# Nanobody substitutions at the surface of a bacterial carrier domain

The target was a bacterial carrier domain-containing protein, possibly one domain of it: MYLEIQETLKQFISEELLNTRDTIDGDDNLLIDGMVDSIGMLRLVAFIEESYNLKVPYEDLTIENFGTVTVIADYLQRRQVSKN

The starting nanobody was: QVQLVESGGGLVQAGGSLRLSCAASGRTDSLQTMGWFRQAPGKEREIVGAIIRRDDYTYYADSVRGRVTISRDYAQNTVYLQMNSLKPEDTAVYYCAAARLILPPFLLKAGEFDYWGQGTQVTVSS

The two are predicted to dock like this:
Amino acid sequence: MYLEIQETLKQFISEELLNTRDTIDGDDNLLIDGMVDSIGMLRLVAFIEESYNLKVPYEDLTIENFGTVTVIADYLQRRQVSKN
Amino acid sequence: QVQLVESGGGLVQAGGSLRLSCAASGRTDSLQTMGWFRQAPGKEREIVGAIIRRDDYTYYADSVRGRVTISRDYAQNTVYLQMNSLKPEDTAVYYCAAARLILPPFLLKAGEFDYWGQGTQVTVSS
């Protein structure tokens, strides 16, 4: 589950946001290093909400929760995301 | 085109309160995020807080959390920053800013805002 979430997010970021086959690391900084631009991050949030059928409260959209794939996966696990 | 005009700045003693106003005019229905920034002498411009139009969620920087409140008057297209328990370290030029995007907290940086007011000076004396 947790590792599957990370791989799904990495694949989306690489293929849809960066248009590359290069693998990203789960600890790569998405925003601070400029890897993903502002629109890309908003698309990532939309992808997460659709894929896991949840709404992310505005106050949770922080660098602490969304700065890397690793922390996003941790956040989603705390939200108890599962597809039933 | 959007124009933002701040008012309400001034000199206040430590422990006091001030209410800043930001009147928006022009094509304001395109604005999704309104924010307050401040810049103290020798420092970079920093976020104070923001409010998003859709549902009035608010964000506050840790340095001001619990001492400030952002509110909106939709009828007058005005956003307010109520500041309480003011400290000398709050001395800065305060800027109103607006963005056409809904900006989550991880995007509340000066570079993400499309429109800026002229700024209003707040000076907190000891």
């Amino acid at each position: 589950m947790y590792l599957e979430i990370q791989e799904t997010l990495k694949q989306f970021i690489s293929e849809e946001l960066l248009n590359t086959r290069d693998t990203i690391d789960g600890d790569d900084n998405l925003l601070i290093d400029g890897m993903v631009d502002s629109i890309g991050m908003l698309r990532l949030v939309a992808f997460i909400e659709e894929s896991y059928n949840l709404k992310v409260p505005y106050e949770d959209l922080t660098i602490e929760n969304f700065g890397t794939v690793t922390v996003i996966a941790d956040y989603l696990q705390r939200r108890q995301v599962s597809k039933n | 085109q959007v124009q933002l005009v701040e008012s309400g700045g001034g000199l206040v003693q430590a422990g006091g309160s001030l209410r800043l106003s930001c009147a928006a005019s022009g094509r304001t229905d395109s604005l999704q995020t309104m924010g307050w920034f401040r810049q103290a002498p020798g420092k970079e411009r920093e976020i104070v807080g923001a409010i998003i139009r859709r549902d009035d969620y608010t964000y506050y920087a840790d340095s001001v959390r619990g001492r400030v409140t952002i509110s909106r008057d939709y009828a007058q297209n005005t956003v307010y920053l109520q500041m309480n328990s003011l400290k000398p370290e709050d001395t800065a030029v305060y800027y109103c800013a607006a963005a056409r995007l809904i900006l989550p907290p991880f995007l509340l940086k000066a570079g993400e805002f499309d429109y800026w007011g002229q700024g209003t000076q707040v000076t907190v004396s000891s």

Residues are numbered sequentially along each chain, not by an antibody scheme. All structures and outcomes here were computed, not measured in a laboratory.

The site combined helical target residues, including Ser38, Leu42, Val45 and Tyr58, with loop residues such as Leu31 and Leu61. The nanobody initially reached it through CDR2, which lay against target Tyr58 and Glu59, and a largely hydrophobic stretch of CDR3. Each design was made from, and compared with, the best so far, called the working design.

## 1. F106L/L107N

In CDR3, Phe106 filled a mostly hydrophobic target patch including Leu31, Met41, Val45, Leu61 and Ile63, while Leu107 touched target Ser38 and Leu42. Replacing both gave a large predicted loss, and no reliable pose emerged. Shrinking one side chain and making the other polar probably removed too much nonpolar contact.

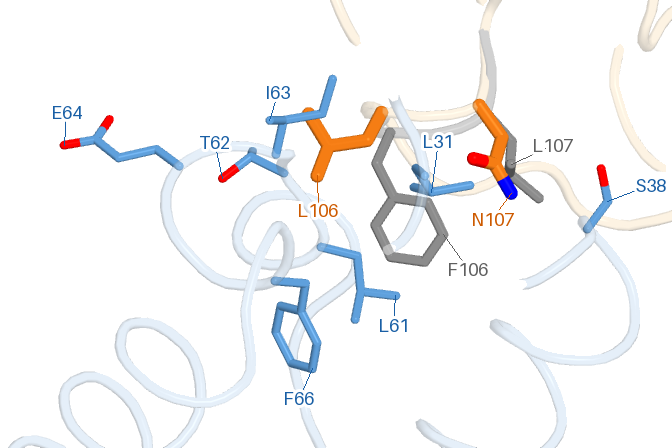
F106L/L107N is overlaid on the earlier pose near target Leu31, Ser38, Leu61 and Ile63, with old side chains gray, new ones orange and target residues blue. In every panel, a dashed line is a polar contact in that particular model; a bond that most other predictions lack is treated as absent in the text.

## 2. P105L/F106Y

Binder Pro105, which rested on target Tyr58, Leu61 and Thr62, became leucine, and Phe106 gained a hydroxyl. Predicted affinity was much lower, and the complex could not be modelled confidently. Burying a hydroxyl in the hydrophobic patch may have been costly, but the substitutions were not separated.

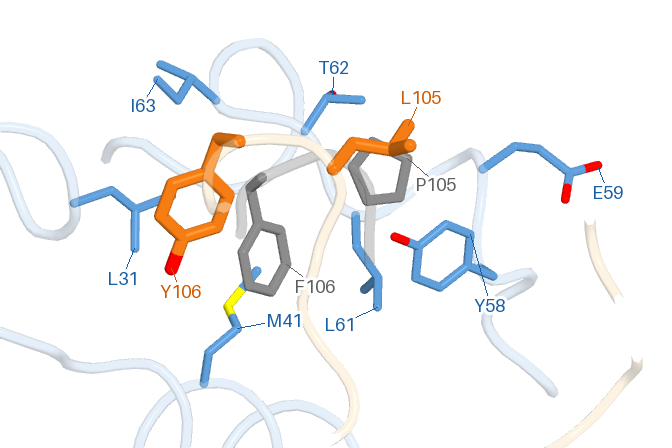
P105L/F106Y is shown with target Leu31, Met41, Tyr58, Leu61 and Ile63.

## 3. L101G/P105L

In CDR3, Leu101 only grazed target Ile39, and Pro105 lay on target Tyr58, Leu61 and Thr62. This pair of substitutions produced a large predicted gain and became the working design.

The pose shifted. The backbones of Gly101 and Leu105 hydrogen-bonded to target Ser38 and Tyr58, respectively, and Leu105 also packed against Tyr58. Binder Gln32 reached target Leu42, and binder Arg54 engaged target Glu49 and Val56. Binder Phe106 gave up target Met41, Val45 and a backbone bond with Leu61. Glycine's flexibility and the amide hydrogen freed by removing proline may have allowed this rearrangement, though neither can be credited alone.

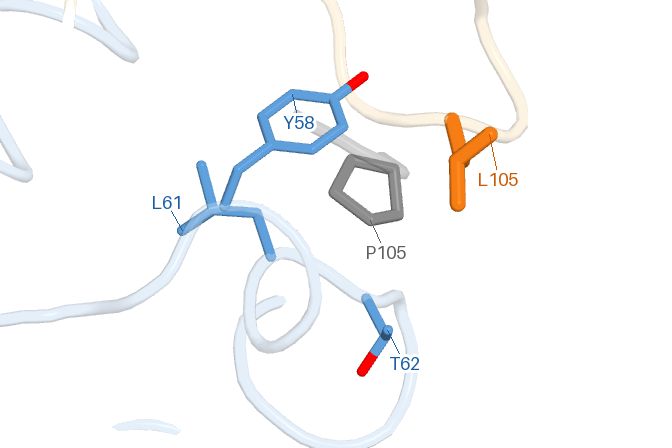
P105L is shown with target Tyr58, Leu61 and Thr62.

## 4. R100G/L103K

Binder Arg100 lay against target Ile39, while Leu103 touched target Ser38 and bonded through its backbone to Tyr58. The substitutions were predicted to weaken binding greatly. Lys103 kept both contacts, but Gly100 scarcely reached Ile39. Lost packing, a looser loop or the new charge could have been responsible.

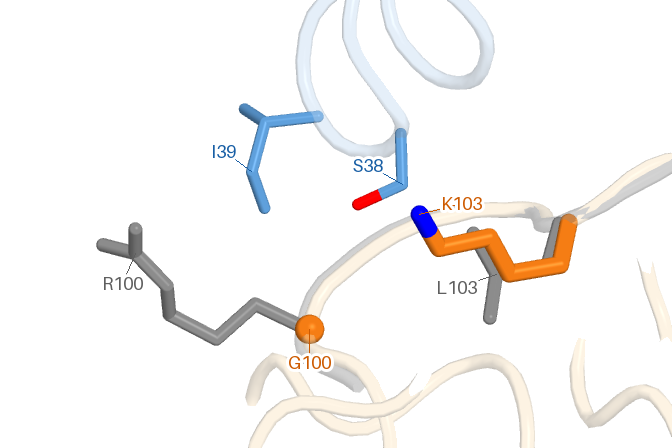
R100G/L103K is shown with target Ser38 and Ile39.

## 5. Y57N

Tyr57 in CDR2 packed against target Tyr58 and Glu59. With asparagine there, the design was predicted to bind worse. In a shifted pose, Asn57 bonded to the backbone of target Val56 and Tyr58, but binder Gly101 lost its bond to target Ser38. Binder Asp55 paired with target Lys55 yet also approached the like-charged Glu49. The new polar contacts apparently did not repay these costs.

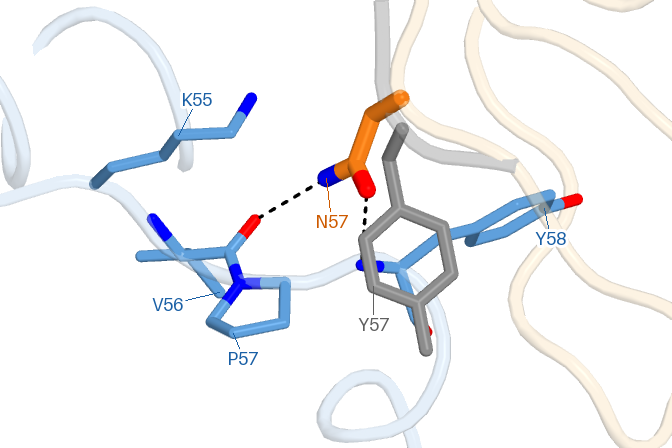
Y57N is shown with target Lys55, Val56, Pro57 and Tyr58, the old binder overlaid on the new pose.

## 6. I52L

Ile52 in CDR2, another contact of target Tyr58, was exchanged for its isomer. Predicted affinity was far lower. Leu52 still touched Tyr58, but the bond from binder Gly101 to target Ser38 disappeared. Isoleucine's particular shape may help position the loops, although the contacts hardly explain so large an effect.

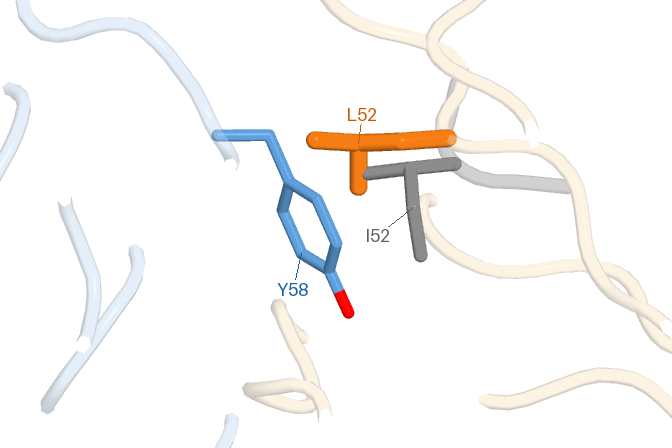
I52L is shown with target Tyr58.

## 7. D55E/P104L

Asp55 in CDR2 hydrogen-bonded to the backbone of target Tyr58, and Pro104 in CDR3 touched target Leu61. The design was greatly inferior by the score and had no dependable pose. Removing proline may have relaxed a useful bend, or the longer acid may have fitted poorly.

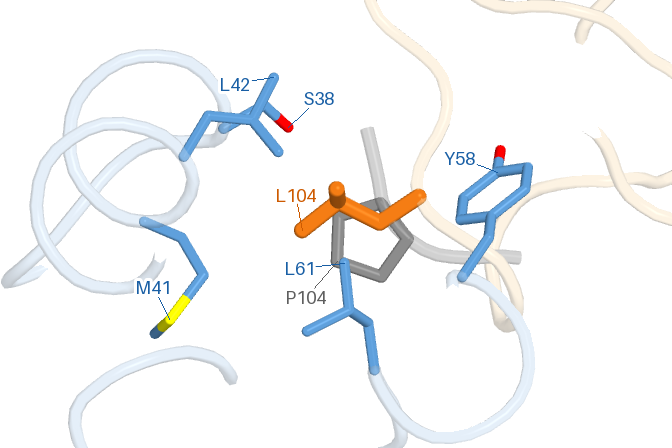
P104L is shown with target Ser38, Met41, Leu42, Tyr58 and Leu61.

## 8. F106W

Binder Phe106, now resting on target Leu31 and Ile63, was enlarged to tryptophan. The result was a predicted loss. Trp106 additionally reached target Leu61 and Thr62, but binder Pro104 left Leu61 and Gly101 lost its bond to target Ser38. The larger ring probably displaced its neighbors.

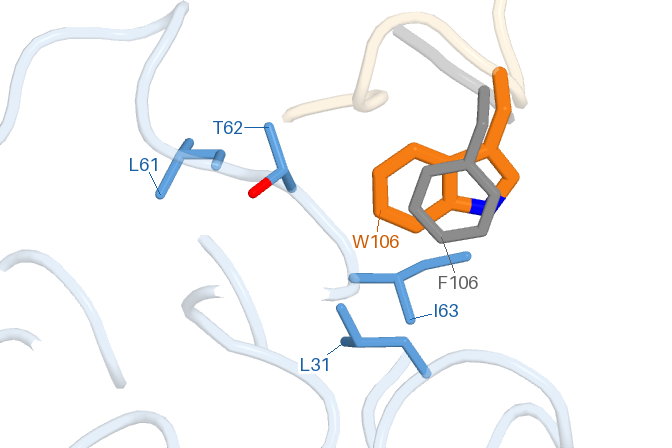
F106W is shown with target Leu31, Leu61, Thr62 and Ile63.

## 9. R54Y

Arg54 in CDR2 formed a salt bridge with target Glu49 and a hydrogen bond to the Val56 backbone. Tyrosine left predicted affinity essentially unchanged, and arginine was retained. Tyr54 hydrogen-bonded to both partners and added packing that included target Val45, suggesting that the charge was replaceable.

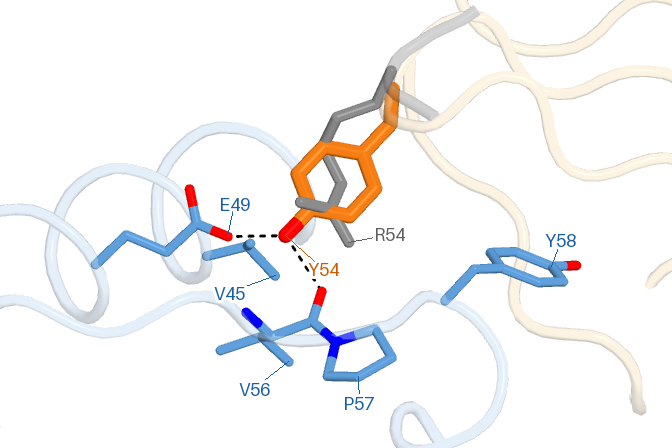
R54Y is shown with target Val45, Glu49 and Val56.

## 10. Y57W/F106M

Binder Tyr57 contacted target Tyr58 and Glu59, and Phe106 contacted target Leu31 and Ile63. Replacing them was predicted to weaken binding. Trp57 kept the same partners, whereas Met106 held only Ile63. Binder Pro104 reached target Leu31 and Leu105 gained a backbone bond with target Leu61, evidently without compensating. Flexible methionine may have fitted less well, though tryptophan could also have contributed.

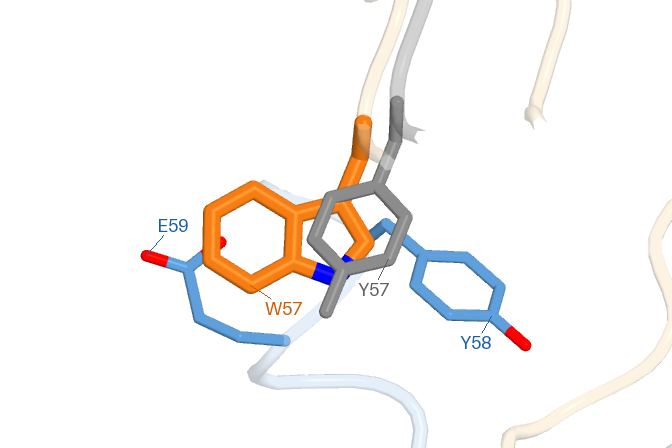
Y57W is shown with target Tyr58 and Glu59.

## 11. I52L/L108H

Binder Ile52 packed on target Tyr58, which Leu108 in CDR3 only brushed. The design was predicted to bind much worse, and its placement was uncertain. I52L had been damaging alone, so the effect of histidine remained unknown.

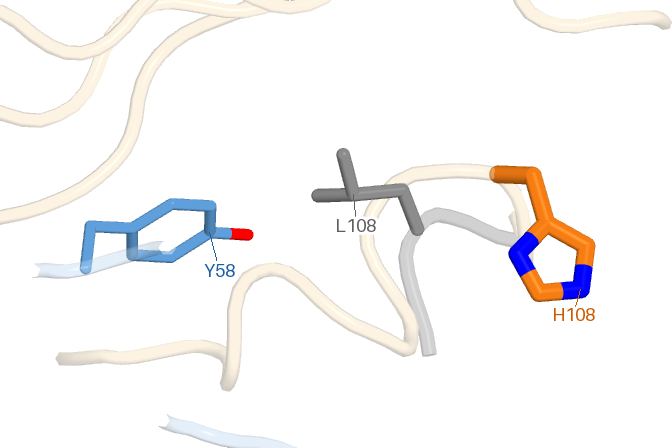
L108H is overlaid on the earlier pose beside target Tyr58.

## 12. L103Q

Binder Leu103, in contact with target Ser38 and Tyr58, became polar glutamine. A large predicted loss followed. Gln103 preserved both contacts, but binder Gly101 lost its bond to Ser38 and Ile102 left target Met41. Leucine may therefore support the surrounding loop.

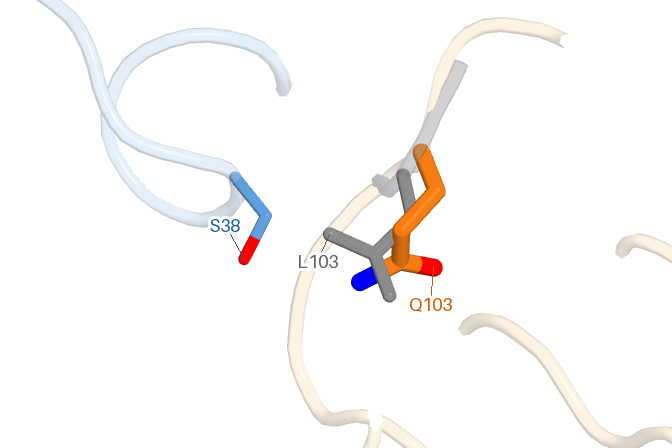
L103Q is shown with target Ser38.

## 13. G101A

Binder Gly101, whose backbone bonded to target Ser38, gained a methyl group. Predicted affinity fell sharply, and no convincing pose remained. The working pose probably required a close approach or backbone angles that suited only glycine.

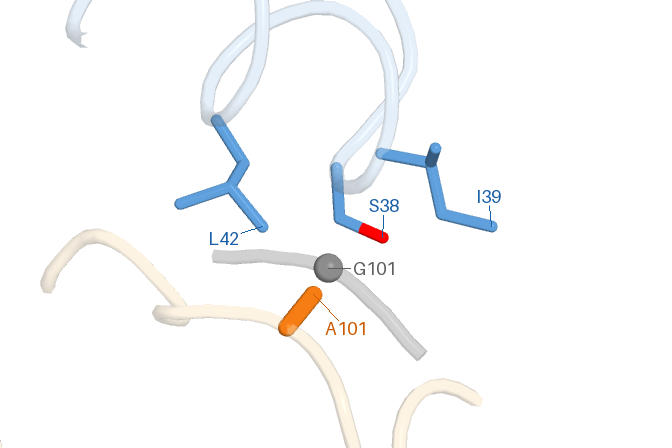
G101A is shown with target Ser38, Ile39 and Leu42.

## 14. L105Y

Binder Leu105 met target Tyr58 through both packing and a backbone hydrogen bond. The tyrosine design was about equal by the score and was not carried forward. Tyr105 kept only the bond, while binder Phe106 gained target Thr62. The backbone here seemed to matter more than the side chain.

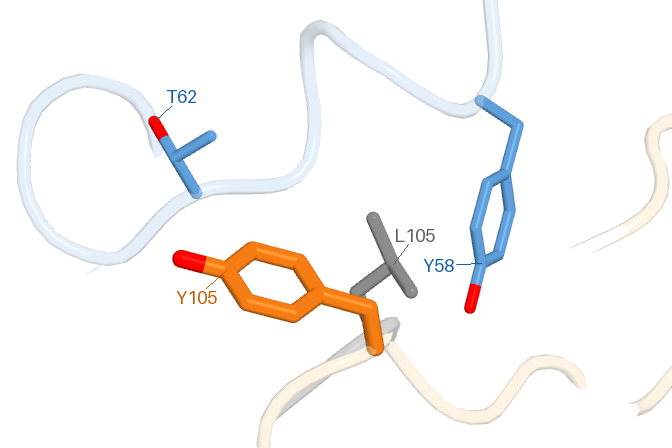
L105Y is shown with target Tyr58 and Thr62.

## 15. I52F/A99H

Binder Ile52 touched target Tyr58, whereas Ala99 in CDR3 had no consistent partner. Enlarging both was predicted to weaken binding substantially. Phe52 stayed on Tyr58 and His99 hydrogen-bonded to target Ser38, but binder Gly101 and Leu103 lost Ser38, and Pro104 lost target Leu61. Either bulky residue could have pushed CDR3 out of place.

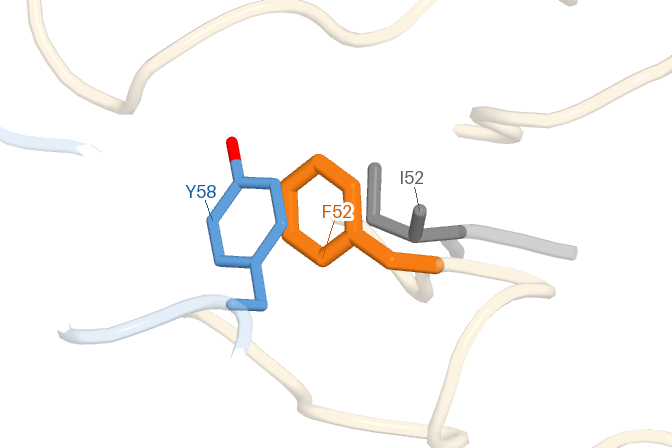
I52F is shown with target Tyr58.

## 16. R100T/L103Y

Binder Arg100 packed against target Ile39, and Leu103 engaged target Ser38 and Tyr58. Predicted affinity was much lower, with no trustworthy pose. This was consistent with a preference for leucine at 103, although threonine may have shared the cost.

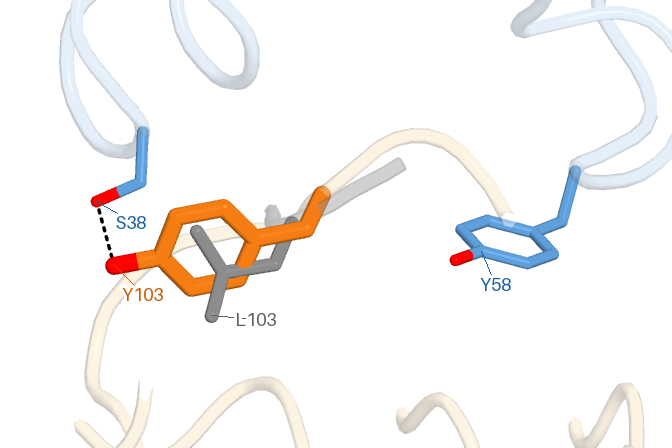
L103Y is shown with target Ser38 and Tyr58.

## 17. D55F

Binder Asp55, hydrogen-bonded to the backbone of target Tyr58, became phenylalanine. This design was predicted to bind better and became the working design. Phe55 packed against target Val45, Pro57, Tyr58 and Leu61. Binder Arg54 gained target Ala46 but lost its Val56 bond, and binder Ile102 traded target Tyr58 for Val45. A ring probably suited this nonpolar surface better than a carboxylate, which is costly to desolvate.

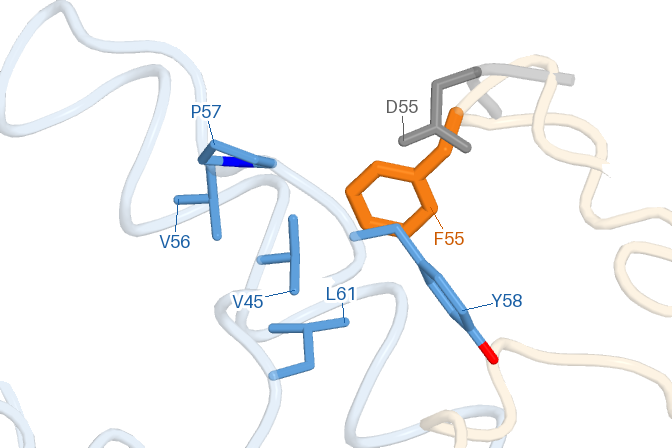
D55F is shown with target Val45, Pro57, Tyr58 and Leu61.

## The best design and the target's preferences

The best design carried D55F/L101G/P105L. Its interface was modelled confidently, and it was predicted to bind far better than the starting nanobody.

Its sequence was: QVQLVESGGGLVQAGGSLRLSCAASGRTDSLQTMGWFRQAPGKEREIVGAIIRRFDYTYYADSVRGRVTISRDYAQNTVYLQMNSLKPEDTAVYYCAAARGILPLFLLKAGEFDYWGQGTQVTVSS

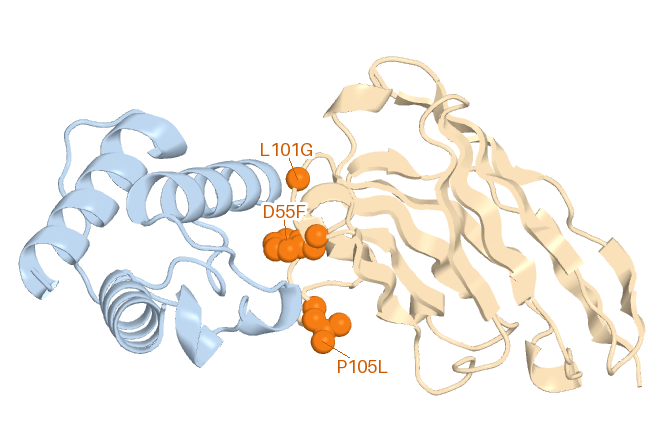
The final complex shows the target in pale blue and the binder in pale orange, with the side chains of D55F/L101G/P105L as orange spheres.

The predictions favored hydrophobic packing supported by backbone hydrogen bonds to target Ser38 and Tyr58. In CDR3, this meant glycine at 101, leucine at 103 and phenylalanine at 106, the last against target Leu31 and Ile63. Ile102, never varied, covered target Met41, Leu42 and Val45. Position 105 accepted leucine or tyrosine, while Arg100 and Pro104 were changed only in unfavorable pairs.

In CDR2, the predictions favored Ile52, Phe55 and Tyr57 around target Tyr58, with a hydrogen-bond donor, arginine or tyrosine, at 54 facing target Glu49. They argued against a side chain at 101, polar residues at 103, reshaping 52 or 106, and new contacts that came at the expense of the bond between binder Gly101 and target Ser38.